Engineer: A binder at this site has to cover a surface made largely of strands and loops, where small hydrophobic side chains lie among charged ones. How does it bury the first kind without stranding the second? The target is a DUF7662 domain-containing protein from Actinomycetes, possibly just one domain of it.

Target sequence: MGKYDGLRDYLAGLPAHVTAEALSFEAVEKLVGELPPSARRPSNFWANNSHTQAIAWRDAGWHVDSVRLDAGRVVFVRGTRGGTQAARKAAKAAAARAEVIGGDGTGG

Starting minibinder, 66 residues: SLRAQLIRVSAKIDAIFDFLEWLRVNPGGEGLSSGDAEAYMRIERRALNRLRRAMRREARIRRAMQ

Predicted starting complex, target first:
Amino acid sequence: MGKYDGLRDYLAGLPAHVTAEALSFEAVEKLVGELPPSARRPSNFWANNSHTQAIAWRDAGWHVDSVRLDAGRVVFVRGTRGGTQAARKAAKAAAARAEVIGGDGTGG
Amino acid sequence: SLRAQLIRVSAKIDAIFDFLEWLRVNPGGEGLSSGDAEAYMRIERRALNRLRRAMRREARIRRAMQ
């Protein structure tokens, strides 16, 4: 029902070791439908605020790191406001658990 | 010149975006080991850091062109 639910679900479904996701605006539109004009010009659309679109990526555990309006591209990263290190630690822990199941390895 | 520098850094930024998209579609094989996941994250982090530096440089160049 929410316009941006497709983006939230896409980001939430990415594997834990993927902590940065570069998307074109066209790729975003495939997930959520037509972006408004404010997404394509200088505005707060891509800011990590409390508006509907930002709630979608923030609820997935991601935030906007970079946007290139002229090129129509955006990078999302895991974490809230600089929590990329926490996401990296969580992904490392998940991978280490998988290694215990799948074979022998030294962590780190 | 500043214009030549801007063209070069913009192309670098676009290439880094392309690499990050490529990295996502090439995450490794099924049954990803912790070593493969750690390697992926290290490569991803390096690319993201390069992107951030290049974007800061681009901004600096654009400001100098004013």
């Amino acid at each position: 029902m929410g316009k941006y639910d497709g983006l939230r679900d896409y980001l939430a479904g990415l594997p834990a070791h993927v902590t940065a996701e570069a998307l074109s605006f066209e790729a975003v539109e495939k997930l959520v439908g037509e972006l408004p004009p404010s997404a394509r010009r200088p505005s707060n659309f891509w800011a990590n605020n409390s508006h509907t679109q930002a709630i979608a990526w923030r609820d997935a555990g991601w935030h906007v790191d970079s946007v290139r309006l002229d090129a129509g591209r955006v990078v999302f990263v895991r974490g809230t406001r600089g929590g990329t290190q926490a996401a990296r630690k969580a992904a490392k822990a998940a991978a280490a658990r998988a290694e215990v199941i799948g074979g022998d390895g030294t962590g780190g | 010149s500043l214009r030549a520098q801007l063209i070069r850094v913009s192309a670098k930024i676009d290439a880094i975006f392309d690499f990050l998209e490529w990295l996502r579609v090439n995450p490794g094989g099924e049954g990803l080991s912790s070593g493969d996941a750690e390697a992926y994250m290290r490569i991803e982090r390096r690319a993201l850091n390069r992107l951030r530096r290049a974007m800061r440089r681009e901004a600096r160049i654009r400001r100098a062109m004013q």

Analyst: The binder meets the site with two helices joined by a loop. Every structure here, and the effect of every replacement, comes from a model's predictions rather than from measurement. Each mutant is compared with the parent, meaning the best design so far.

Engineer: What does R62K do, near the end of the binder's second helix?

Analyst: Predicted affinity is about the same. R62 sits near target R68, a like charge, while lysine has no steady target contact. Relieving that possible repulsion seems to count for little, and the parent stays.

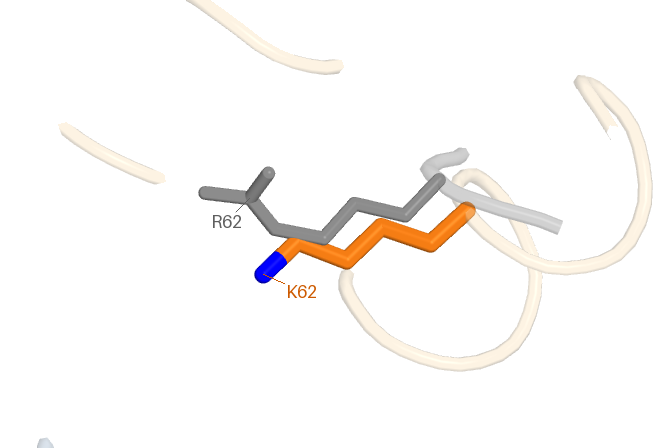
R62K, with the old side chain gray and the new one orange; target residues, blue in the close-ups, are too distant to appear here. Dashes in these pictures mark polar contacts in a single prediction; only those that persist from model to model count as bonds in the text.

Engineer: And S34E, at the other end of that helix?

Analyst: There is no real predicted change. S34 rests against target A95 and E99 and hydrogen-bonds to the latter. Glutamate gives up these contacts, which suggests they contribute little. Serine is kept.

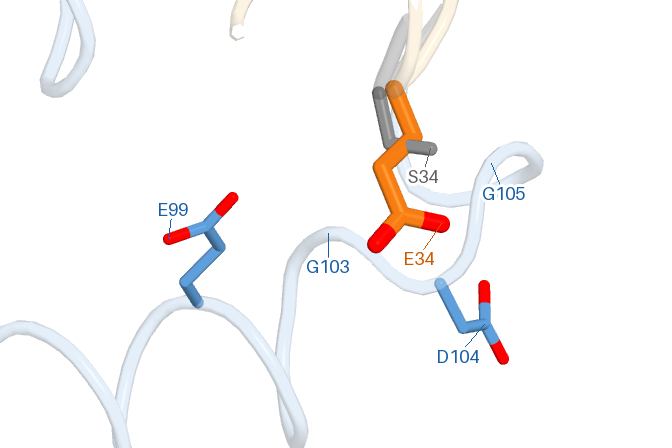
S34E near target E99, G103, D104 and G105, with the old binder laid onto the new pose.

Engineer: What about S34L?

Analyst: By the model, it is about as likely to bind as the parent. Leucine cannot make the serine's hydrogen bond and leans on target K92 instead. Neither an acid nor a hydrophobe offers an advantage here, so S34 remains.

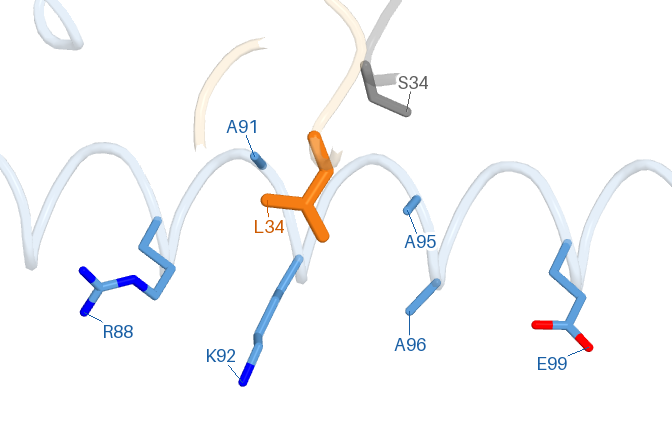
S34L with target R88, A91, K92, A95, A96 and E99.

Engineer: How does E44W fare, further along the second helix?

Analyst: It is a large predicted loss. E44 lies against target T19 and A20, hydrogen-bonding to their backbone and to the T19 side chain. With tryptophan, the model cannot place the binder with confidence. The bulky ring may not fit so near the target backbone, and the mutant is dropped.

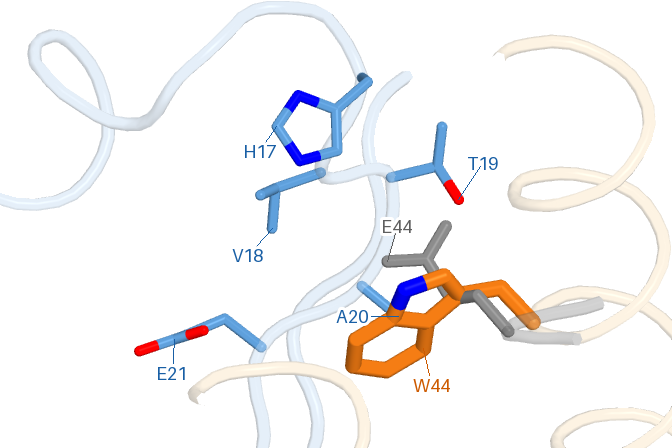
E44W beside target H17, V18, T19, A20 and E21.

Engineer: And E44D?

Analyst: Predicted affinity holds level. The shorter acid preserves the hydrogen bonds to target T19 and A20. Elsewhere, binder L20, M41 and L48 pick up contacts with target A22, T19 and D65, respectively, without a net benefit. The parent keeps glutamate.

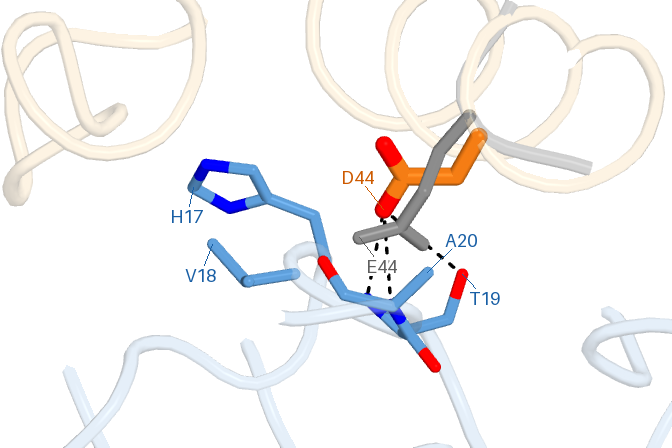
E44D beside target H17, V18, T19 and A20, with the old binder laid onto the new pose.

Engineer: What happens with Y40T, one helical turn earlier?

Analyst: The model makes this mutant far less likely to bind. Y40 lies across H17 and V18 in a target loop, whereas threonine makes no lasting contact. A short, branched side chain probably cannot supply the ring's reach and broad surface. Tyrosine stays.

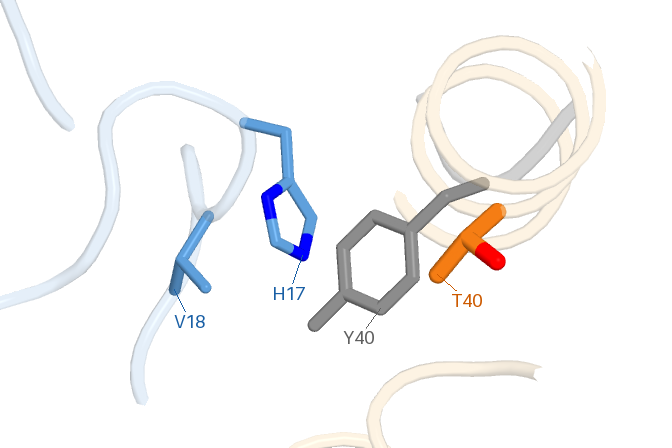
Y40T with target H17 and V18.

Engineer: What does E44I give?

Analyst: Essentially the same predicted affinity. Isoleucine loses the glutamate's hydrogen bonds but nestles against target V18, T19 and A20, while binder M41 reaches target T19 and binder L48 reaches target A20. Nonpolar contact may compensate, so those hydrogen bonds appear replaceable. The parent is unchanged.

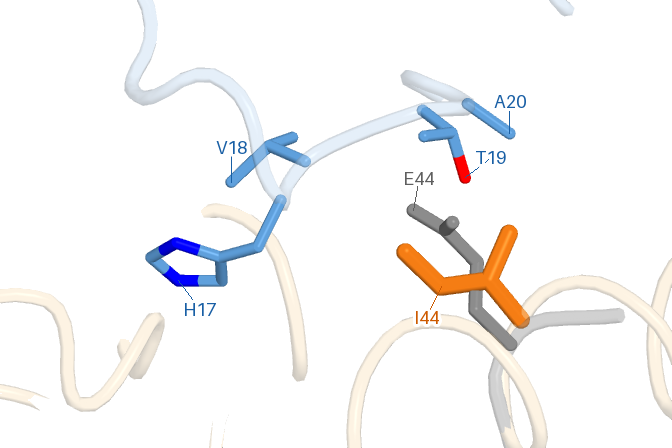
E44I with target H17, V18, T19 and A20.

Engineer: And Y40K?

Analyst: Predicted affinity decreases sharply, and the mutant is set aside. Lysine fails to maintain the tyrosine's contacts with target H17 and V18. Since a long, flexible side chain fares as poorly as a short one, the flat aromatic surface is probably what suits this loop.

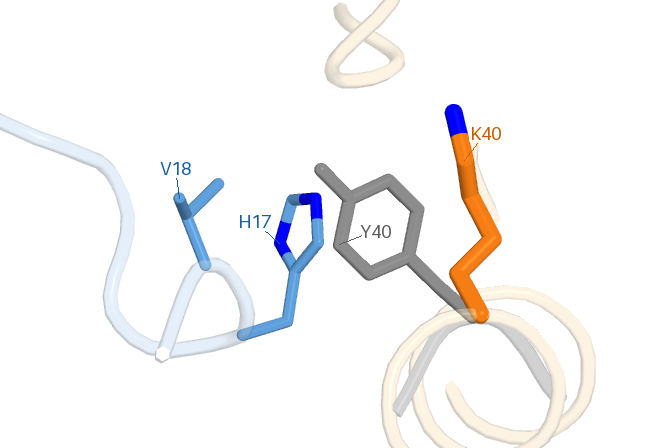
Y40K with target H17 and V18.

Engineer: How about L48Y, in the middle of the second helix?

Analyst: That is a predicted loss. L48 meets V77 on a target strand. Tyrosine still touches V77 and adds a hydrogen bond to target D65, and binder D14 gains a backbone hydrogen bond with target R73. The added contacts do not explain the loss, though a larger, more polar group may fit this spot less well. Leucine is retained.

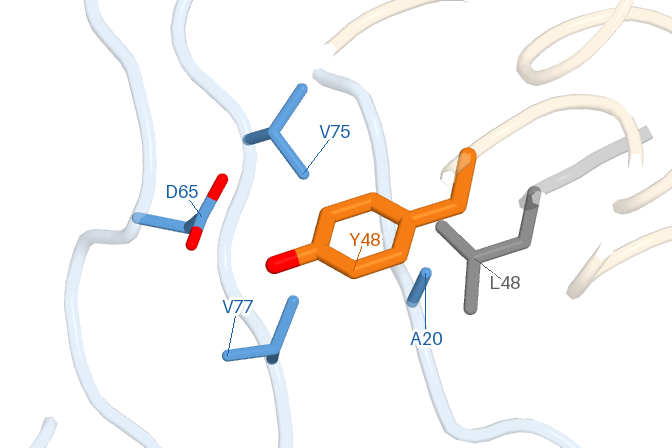
L48Y among target A20, D65, V75 and V77.

Engineer: What does A15R do, in the first helix?

Analyst: It brings a large predicted gain and becomes the parent. Neither alanine nor arginine has a steady target contact here. The binder shifts on the target, its R24 gains contact with target V18, and its D14 loses a salt bridge to target R68. The effect seems indirect, perhaps through the helix's charge balance or seating, and the contacts alone do not account for it.

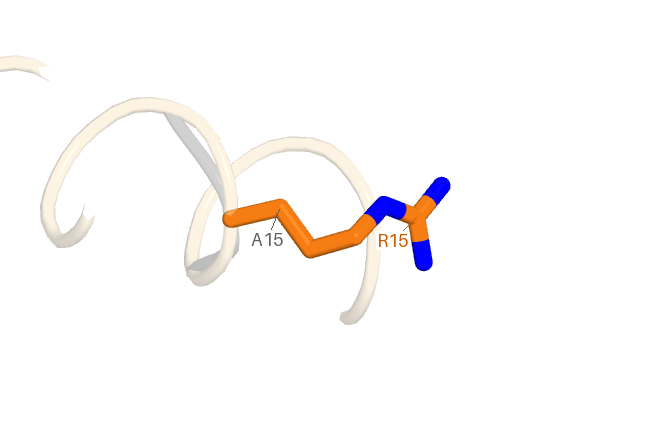
A15R, with the old binder laid onto the new pose and no target residue near enough to draw.

Engineer: And P27F, where the first helix runs into the loop?

Analyst: Predicted affinity increases. P27 has no stable contact with the target, while F27 makes a backbone hydrogen bond with target H17, and binder E30 now touches target P15. Proline lacks an amide hydrogen and constrains the backbone, so its removal may matter more than the new ring. The parent now carries A15R+P27F.

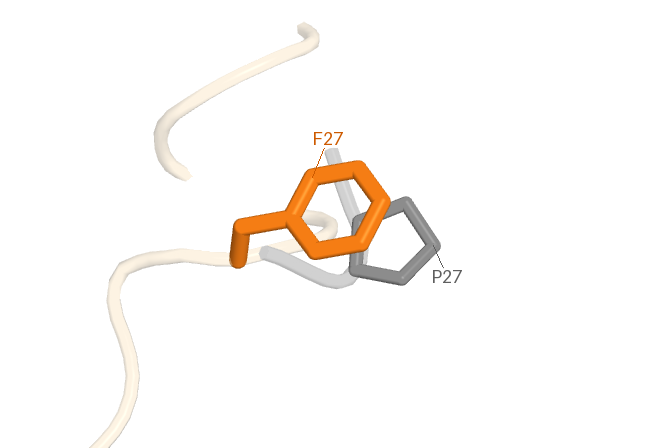
P27F, with no target residue near enough to draw.

Engineer: What comes of R56Q, in the second helix?

Analyst: It is neutral by the model. Neither arginine nor glutamine engages the target steadily, so this charge appears dispensable. Binder M55 gains a contact with target R68, but the replacement is not carried forward.

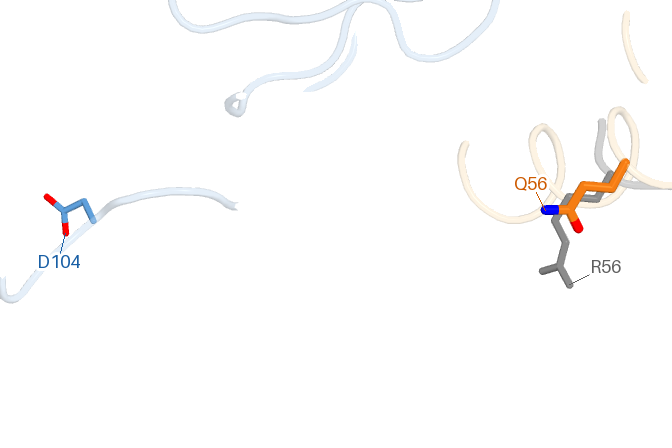
R56Q with target D104.

Engineer: What about F17D, in the first helix?

Analyst: The predicted loss is large. F17 sits against target R68, R73, V74 and V75. Aspartate forms salt bridges with both arginines but abandons the valines, and the bridges from binder D18 to target R73 and from binder E58 to target R68 disappear. The ring probably covers the valines and the arginines' hydrocarbon stems in a way that a small acid cannot. F17 stays.

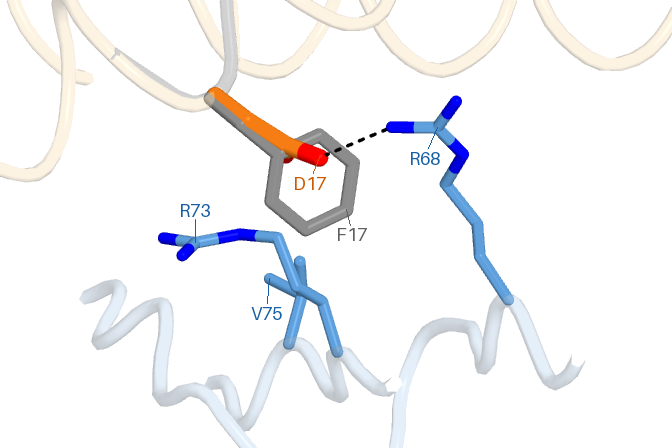
F17D with target R68, R73 and V75, the old binder laid onto the new pose.

Engineer: How does E44M compare?

Analyst: It is less likely to bind, by the model, and is dropped. Methionine loses the glutamate's hydrogen bonds and touches only target A20, although binder L20, M41 and L48 gain contacts. It may fill the space less snugly than branched isoleucine, but that mutant has a different parent, so the comparison is loose.

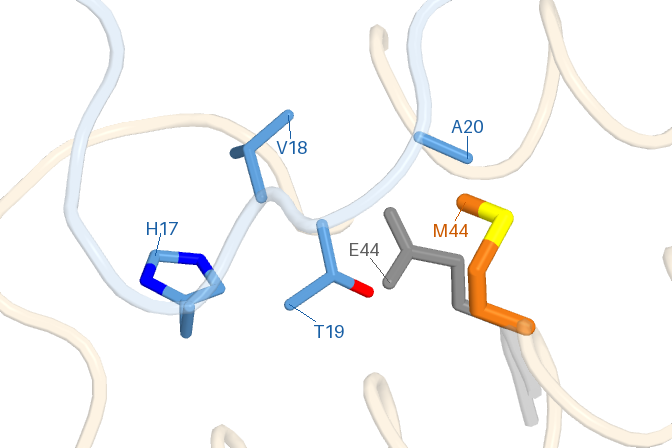
E44M with target H17, V18, T19 and A20.

Engineer: And A37R, early in the second helix?

Analyst: Predicted affinity hardly moves. Alanine and arginine both touch target H17, and binder M55 adds a contact with target R68. There seems to be room for a long, charged side chain but no reward for it, so alanine remains.

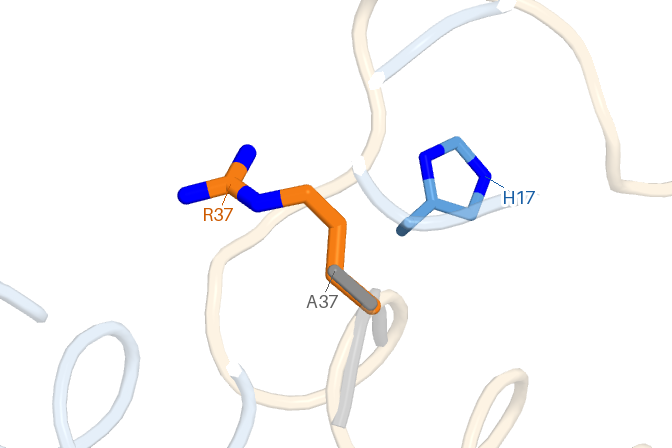
A37R beside target H17, with the old binder laid onto the new pose.

Engineer: What does L32M do, in the binder's loop?

Analyst: It gives neither a predicted gain nor a loss. Methionine rests on target H17 as leucine does, suggesting that either medium-sized hydrophobe serves. The parent keeps leucine.

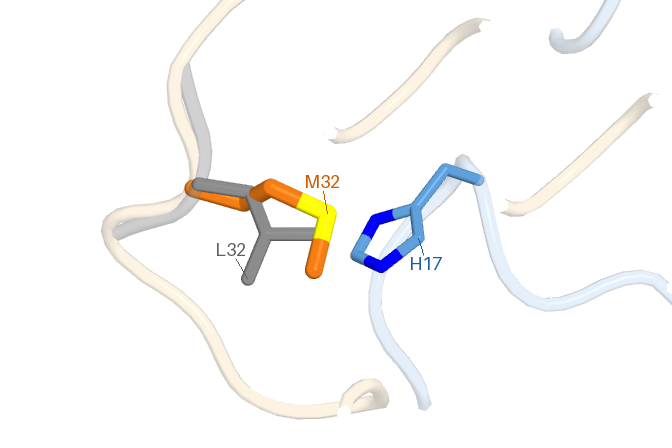
L32M beside target H17, with the old binder laid onto the new pose.

Engineer: How about I13F, in the first helix?

Analyst: The model finds it about equally likely to bind. I13 touches target R68, and phenylalanine extends to target R73 as well. Binder F17 trades target R68 and V74 for A22 and L23, while a salt bridge to target R73 passes from binder E21 to binder D14. These exchanges may cancel out, and I13 is kept.

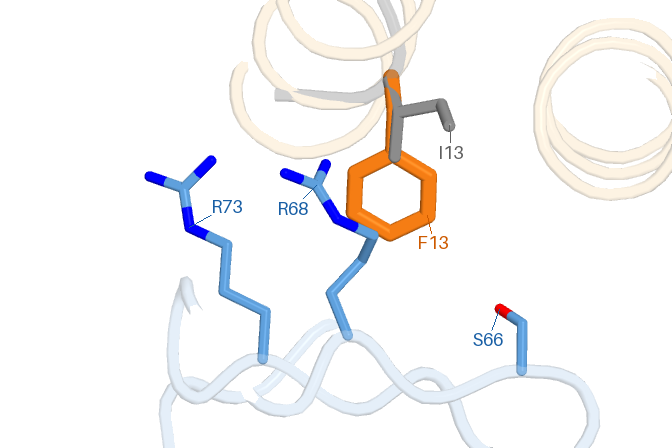
I13F with target S66, R68 and R73, the old binder laid onto the new pose.

Engineer: And E58Y, late in the second helix?

Analyst: Predicted affinity is little changed, so the parent stands. The glutamate's salt bridge to target R68 gives way to a tyrosine that only grazes target R68 and D70. The pose shifts, binder L51, R52 and M55 settle against target V75, D65 and R68, respectively, and binder R62 no longer lies near target R68. Those adjustments may offset the missing bridge.

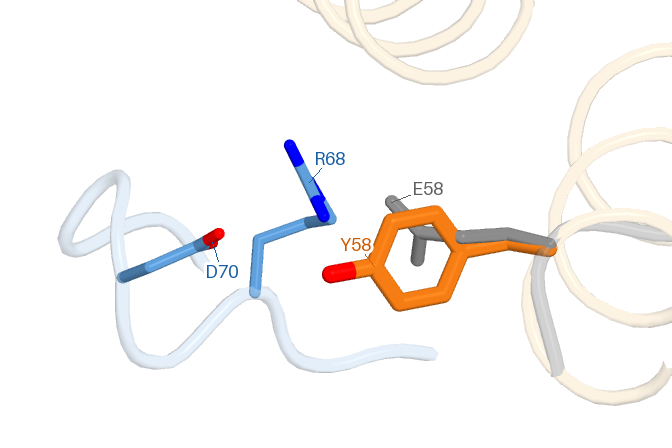
E58Y with target R68 and D70, the old binder laid onto the new pose.

Engineer: Which design comes out best overall?

Analyst: The one carrying A15R+P27F. By the model it is far more likely to bind than the start, and its interface is predicted with confidence.

Final sequence: SLRAQLIRVSAKIDRIFDFLEWLRVNFGGEGLSSGDAEAYMRIERRALNRLRRAMRREARIRRAMQ

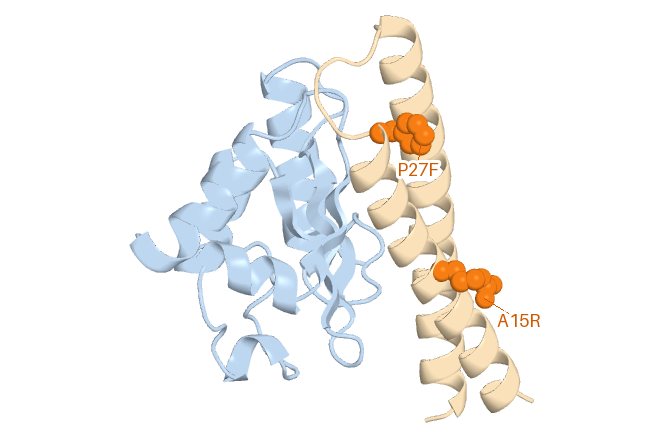
The whole final complex, with the target pale blue, the binder pale orange and the side chains of A15R+P27F as orange spheres.

Engineer: So what does this target want from a binder?

Analyst: The predictions favor aromatic anchors at binder positions 17 and 40: phenylalanine over target R68, R73, V74 and V75, and tyrosine against target H17 and V18. At binder position 44 they favor an acid that hydrogen-bonds to target T19 and A20, or an isoleucine that fits against them. At position 48, facing target V77, they prefer leucine to tyrosine.

Complementary charges surround these contacts in the model. Binder D18 and E21 pair with target R73, binder R24 with target E21, and binder R52 with target D65, though no mutant tests these pairs directly. The predicted gains come from positions that initially make no steady contact: arginine at 15, apparently acting indirectly, and phenylalanine in place of proline at 27, with its backbone hydrogen bond to target H17.

Binder positions 13, 32, 34, 37, 56, 58 and 62 tolerate the replacements tried. The predictions argue against aspartate at 17, even with target arginines beside it, against threonine or lysine at 40, against methionine and especially tryptophan at 44, and against tyrosine at 48.